# Substitutions in a nanobody against an ArsR/SmtB family transcription factor

The target was a metalloregulator ArsR/SmtB family transcription factor.

Target sequence: MHLVPPDRAHQRAIDHHTVCDAIEGIGDRGQVCTWSERFALLADPGRLSLLLAVHRAGPIAVSDLALATGIRDTAVSQALRLLRASGAVHAAKDGRIVRYSLCDPEIARLLDAMPTAATAPPPA

Starting nanobody sequence: EVQLVESGGGLVQPGRSLTLSCAASGFTISDYVMGWYRQAPGKQRELVAAILENVTVYADSVKGRFTISRDNAKNSIYLQMNSLRPEDTALYYCAAGTAPDDPLYWGQGTQVTVSS

Predicted starting complex, target first:
């Protein structure tokens, strides 16, 4: 099994081809870590709700996000600052108002892939 | 009383590695955004890395070289610093807050010097 690391090469495979195929499917370890970090951002219902709202309605202010999600303004602000530091959202000032927009295209693709709640067909 | 105590700083050659440790007492680190910050001479203090639960954040200048980690049982965070460069020379602080840009509690700092 030519793709198996030396520290496991002594172990007997049931199907040699499937082990190598599995290693190829895992791919680059750096990419696995990068994607795991993106999924960690999404793994909290509050952060996920905020990201969905920002994706649909951004640029959007903190108080409007709090109204939409039912999350307190302080908690919304804290979550958005974490998301900004991670590179997921961008903050823009307009006078005294700070508005947030989604700026990570890979997160946007993940959010777009999520099934939405069933909606009635649009009227004719 | 809230305390954050950094250790592990020192003088190292470029390309080498160091591990910084920060032990917290007086609060539970799992309730906070924990982070490493650094201040080089004549520069502003900047975020290096932060962690909340499974979420990690890194400054662009350290991505791929530095790794923040947390051990809740020891109430401690760590910074593994690989491939150190002279521009990484700074006083490194451990901090706890509600967001990466709003630390509430600071350690005293540990000096990291990267020089030939």

Every structure and binding outcome here is a prediction from a modelled interface, and none was measured.

## Trial 1: V to Y at position 33

Substituting V to Y at position 33, in CDR1, lowered predicted affinity relative to the starting design. The valine had no steady target contact, and the tyrosine variant could not be placed reliably, so the contacts did not explain the loss. The starting design remained the incumbent.

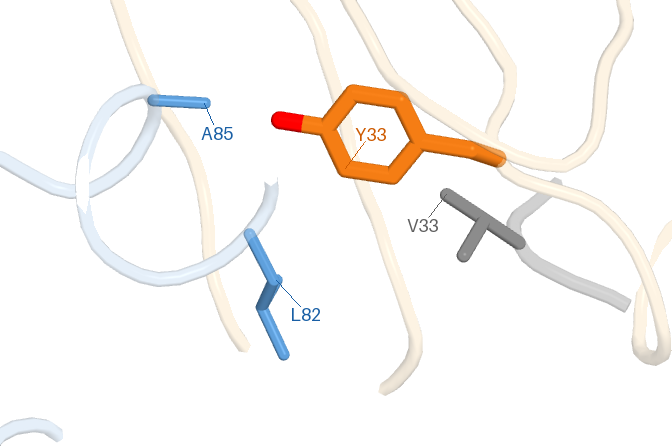
V to Y at position 33 near target L82 and A85, with the old side chain gray, the new one orange and target residues blue. Only one of the repeated predictions is pictured each time, with dashes for its possible hydrogen bonds; the text goes by what most predictions agree on, which may be fewer bonds.

## Trial 2: A to G at position 99

The modelled interaction got weaker with A to G at position 99, in CDR3. The alanine had rested against target R81, while the variant had no dependable binding orientation. Glycine removes a methyl group and loosens the backbone, and either could have unsettled the loop.

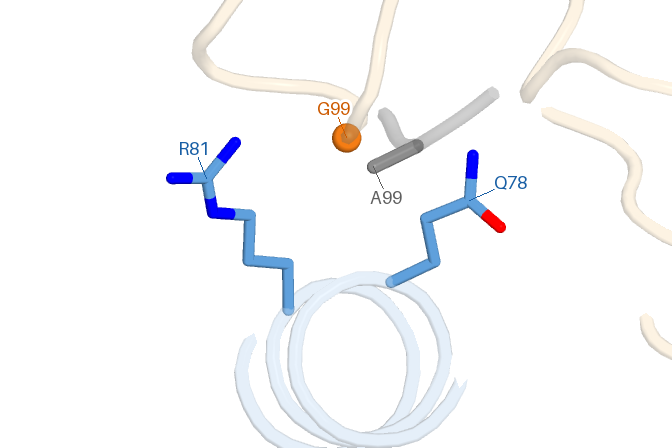
A to G at position 99, with target Q78 and R81.

## Trial 3: V to Y at position 55

V to Y at position 55, in CDR2, was predicted to impair binding. The valine had sat against target A40, L41 and L82, a nonpolar patch on helices. With tyrosine the arrangement became uncertain, perhaps because the large ring did not fit there.

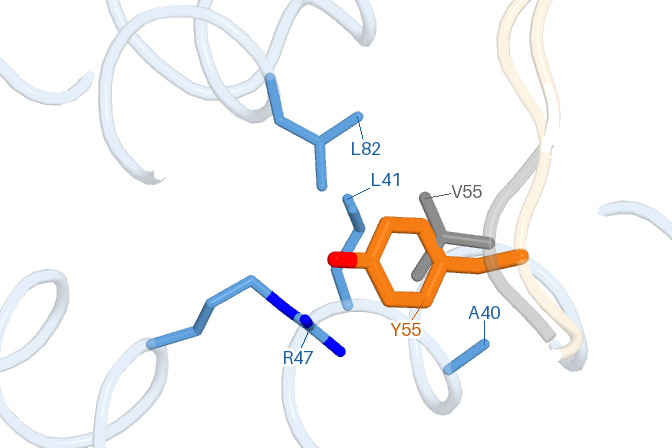
V to Y at position 55, laid onto the incumbent's pose, with target A40, L41, R47 and L82.

## Trial 4: V to Q at position 55

The calculation disfavored V to Q at position 55. The valine's packing on target A40, L41 and L82 gave way to a poorly defined complex. Glutamine and tyrosine are both longer than valine and have polar ends, which suggested that this patch suited a compact hydrophobic side chain.

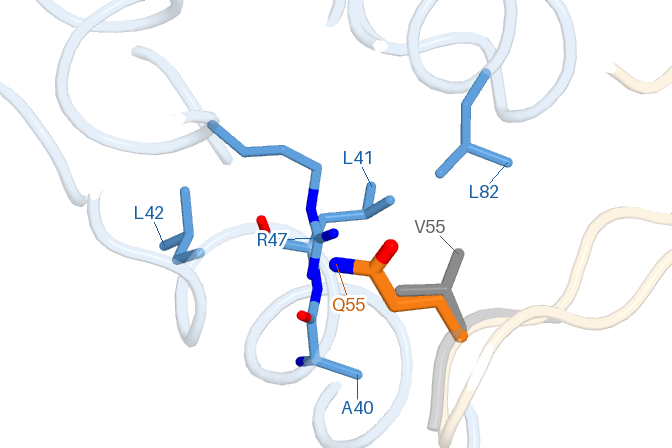
V to Q at position 55, laid onto the incumbent's pose, with target A40, L41, L42, R47 and L82.

## Trial 5: P to V at position 100

Predicted affinity fell with P to V at position 100, in CDR3. The proline had lain against target L82 and A85, and the variant found no convincing fit. Valine is also nonpolar, so the missing ingredient may have been proline's ring shape or its restraint on the backbone.

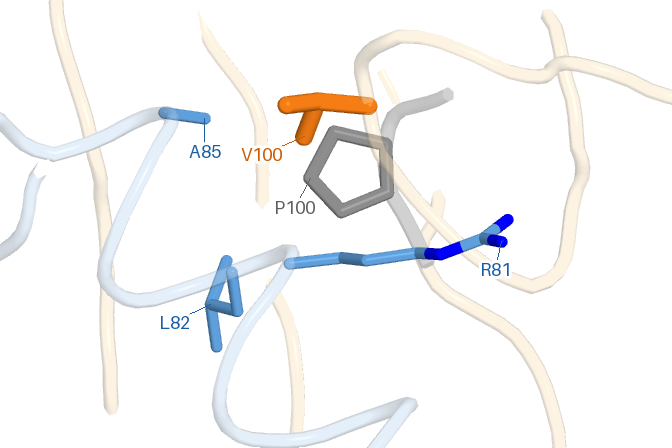
P to V at position 100, with target R81, L82 and A85.

## Trial 6: T to A at position 98

T to A at position 98, in CDR3, ranked below the incumbent. The threonine had packed against target Q78, whereas the variant's placement was doubtful. Alanine may have been too small to maintain that contact.

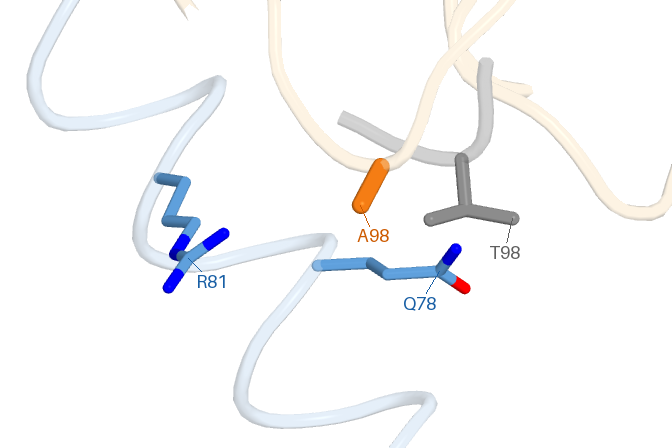
T to A at position 98, with target Q78 and R81.

## Trial 7: N to G at position 54

N to G at position 54, in CDR2, weakened the modelled interaction. The asparagine had only grazed target A40, yet the glycine variant lacked a reliable pose. So faint a contact did not account for the result.

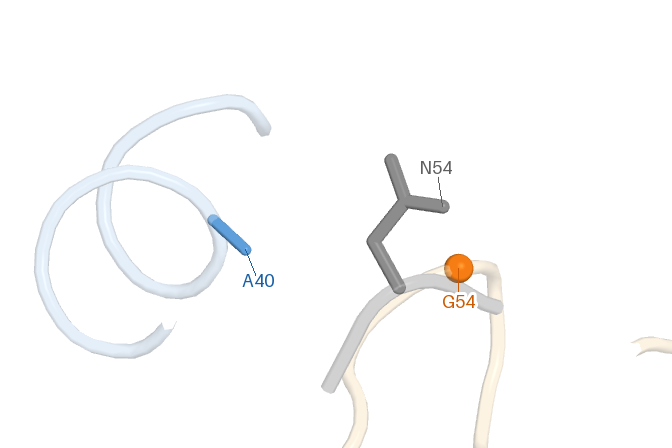
N to G at position 54, with target A40.

## Trial 8: N to E at position 54

With N to E at position 54, predicted affinity dropped. An acidic side chain replaced a neutral one that had brushed target A40, and no trustworthy complex emerged. The negative charge may have been unwelcome, though no contact showed why.

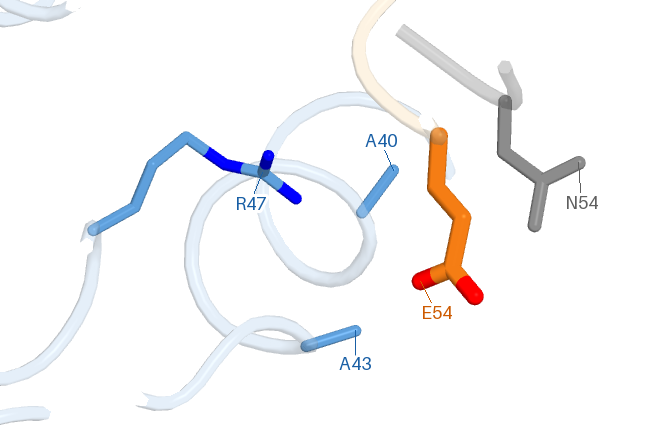
N to E at position 54, with target A40, A43 and R47.

## Trial 9: P to N at position 100

P to N at position 100 was disfavored by the calculation. The proline had covered target L82 and A85, but the variant's position on the target was unresolved. A polar and a nonpolar replacement had now both ranked lower, consistent with a role for proline's geometry in this pose.

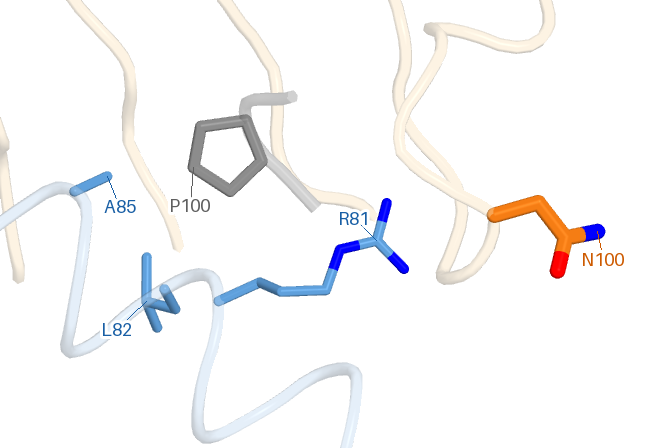
P to N at position 100, laid onto the incumbent's pose, with target R81, L82 and A85.

## Trial 10: D to W at position 102

Changing D to W at position 102, in CDR3, was predicted to impair binding. The aspartate had formed a salt bridge with target R81, and the variant could not be positioned with confidence. Lost charge pairing was a plausible cause, as was tryptophan's bulk.

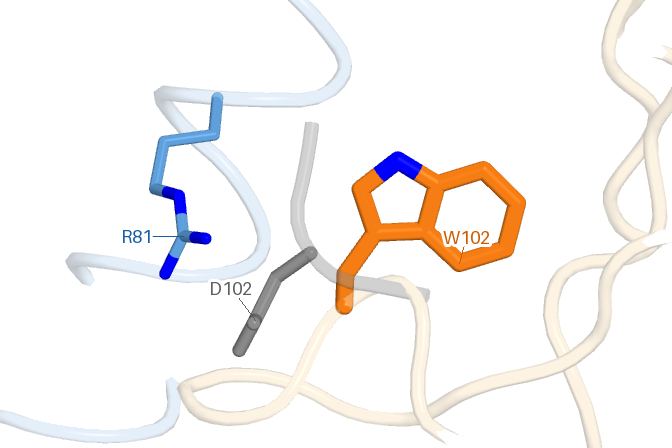
D to W at position 102, laid onto the incumbent's pose, with target R81.

## Trial 11: D to W at position 101

The design ranked lower with D to W at position 101. This CDR3 aspartate had both packed against target R81 and formed a salt bridge with it, while tryptophan left the binding mode unclear. As at the neighboring position, a small acid seemed to suit the arginine better than a large neutral ring.

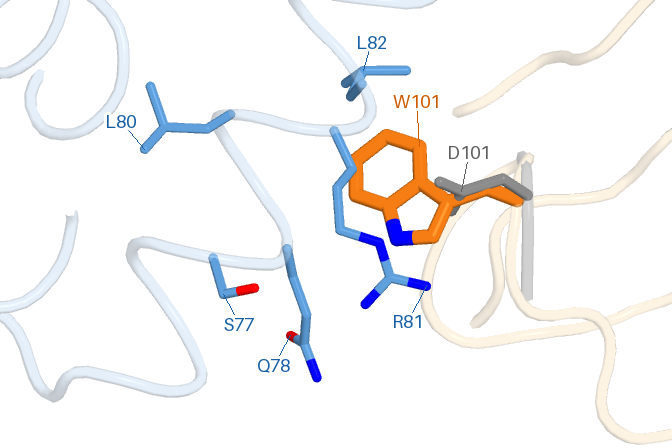
D to W at position 101, laid onto the incumbent's pose, with target S77, Q78, L80, R81 and L82.

## Trial 12: N to R at position 54

Predicted affinity rose with N to R at position 54, and this variant became the incumbent. Like the asparagine, the arginine only brushed target A40, and elsewhere binder D101 stopped packing against target R81. The contacts therefore did not explain the gain. Since glycine and glutamate had both ranked lower, positive charge may have helped.

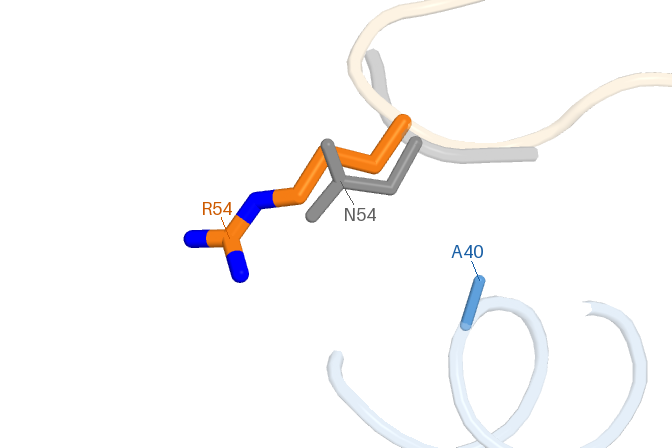
N to R at position 54, with target A40.

## Trial 13: L to F at position 52

L to F at position 52, in CDR2, made the modelled interaction far weaker, and the incumbent was kept. The leucine had packed against target L82, but the variant had no credible placement. Both side chains are hydrophobic, so shape was the likely issue: a broad, rigid ring may not have fitted against the helix.

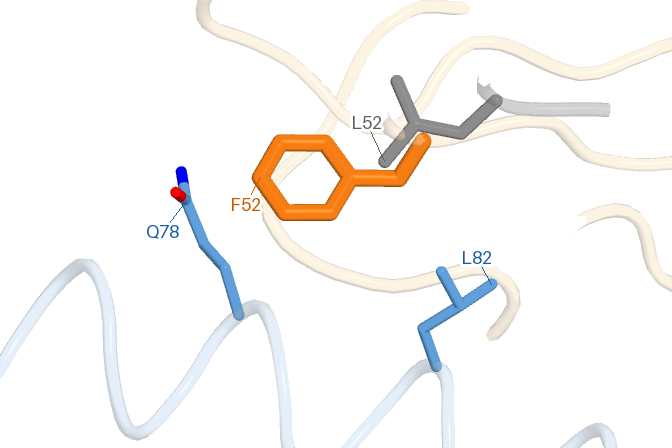
L to F at position 52, with target Q78 and L82.

## Trial 14: P to D at position 103

The calculation favored P to D at position 103, in CDR3, and the substitution was carried forward. The proline had made no lasting target contact, whereas the aspartate formed a backbone hydrogen bond with target R81.

The pose also shifted. In CDR1, binder Y32 and V33 gained packing against target Q78, and V33 added a backbone hydrogen bond to it. In exchange, binder V55 lost its packing on target A40 and L41, and binder V57 lost its packing on target A85. Releasing proline's backbone constraint may have allowed the rearrangement, and an acid near the target's arginine may also have helped. This trial could not separate the two effects.

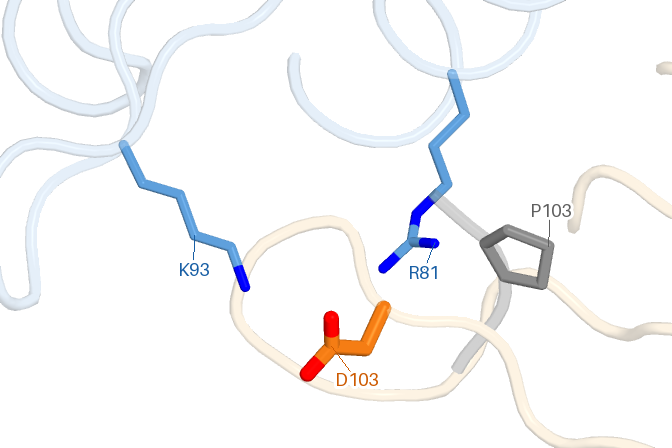
P to D at position 103, with the old binder laid onto the new pose beside target R81 and K93.

## Trial 15: V to Y at position 33

On this incumbent, V to Y at position 33 was predicted to improve binding, and it was retained. The valine had packed against target Q78, R81 and L82. Tyrosine kept the backbone hydrogen bond to target Q78 and packed against R81, L82 and A85, farther along the helix. Binder D102 also gained packing against V98, on a target strand.

The same substitution had ranked lower in trial 1, when position 33 had no steady contact. The shifted pose had probably brought it to a surface that an aromatic ring could use.

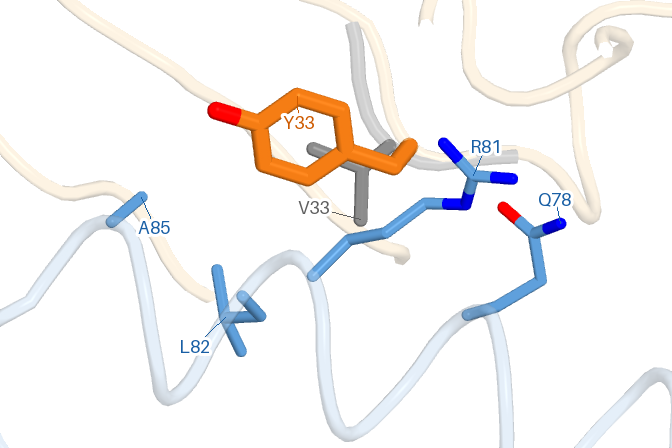
V to Y at position 33, with target Q78, R81, L82 and A85.

## Trial 16: Y to R at position 32

Y to R at position 32, in CDR1, lowered predicted affinity and was not kept. The tyrosine had packed against target Q78, which the arginine scarcely reached. Binder L104 gained packing on target R81, but the backbone hydrogen bonds from binder G97 to target Q78 and from binder A99 to target R81 disappeared. So did the salt bridge between binder D102 and target R84. The ring may thus have helped keep CDR3 seated.

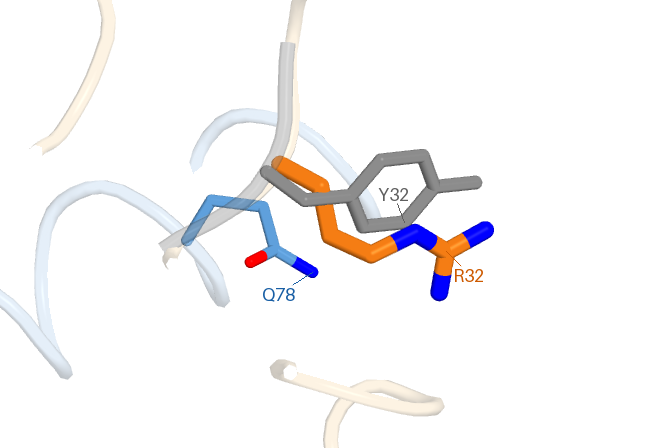
Y to R at position 32, with target Q78.

## The final design and what the predictions favor

The best design was the variant from trial 15, which combined N to R at position 54, P to D at position 103 and V to Y at position 33. It ranked far above the start and had a confidently predicted interface. Positions are counted sequentially along each chain, without an antibody numbering scheme.

Final nanobody sequence: EVQLVESGGGLVQPGRSLTLSCAASGFTISDYYMGWYRQAPGKQRELVAAILERVTVYADSVKGRFTISRDNAKNSIYLQMNSLRPEDTALYYCAAGTAPDDDLYWGQGTQVTVSS

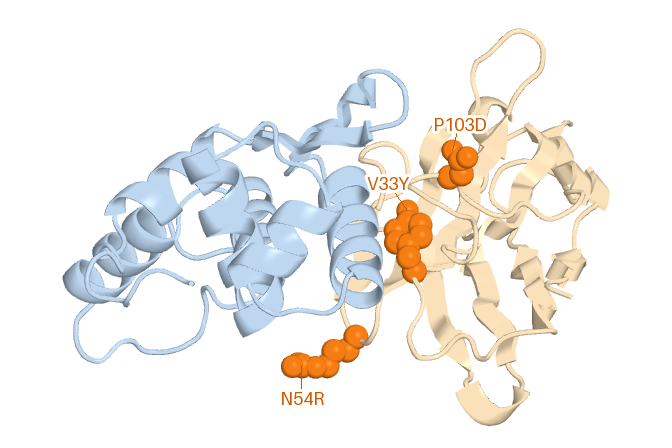
The whole final complex, with the target pale blue, the binder pale orange and the side chains that differ from the start as orange spheres.

The predictions favored a binder that gripped the target's helical stretch from Q78 to S86. Backbone hydrogen bonds linked binder Y33 and G97 to target Q78, and binder A99, D101 and D103 to target R81. Acidic CDR3 residues suited this arginine-bearing surface, with binder D102 pairing with target R84. Binder framework residue K63 added a salt bridge to target E37.

For packing, the predictions favored tyrosines at binder positions 32 and 33, the latter only in the later background with the shifted pose. Aliphatic side chains did much of the rest: binder L52, V55 and V57 met target L82, and binder L47 and V57 met target A85. Binder positions 47, 57, 63 and 97 were never varied, so their preferences remained untested. At position 54, arginine was preferred without a clear contact to explain it.

In the backgrounds tried, the calculation disfavored aromatic rings at binder positions 52, 55, 101 and 102, glutamine at 55, arginine at 32, and glycine or glutamate at 54. It also disfavored trimming the side chains at 98 and 99 or replacing the proline at 100.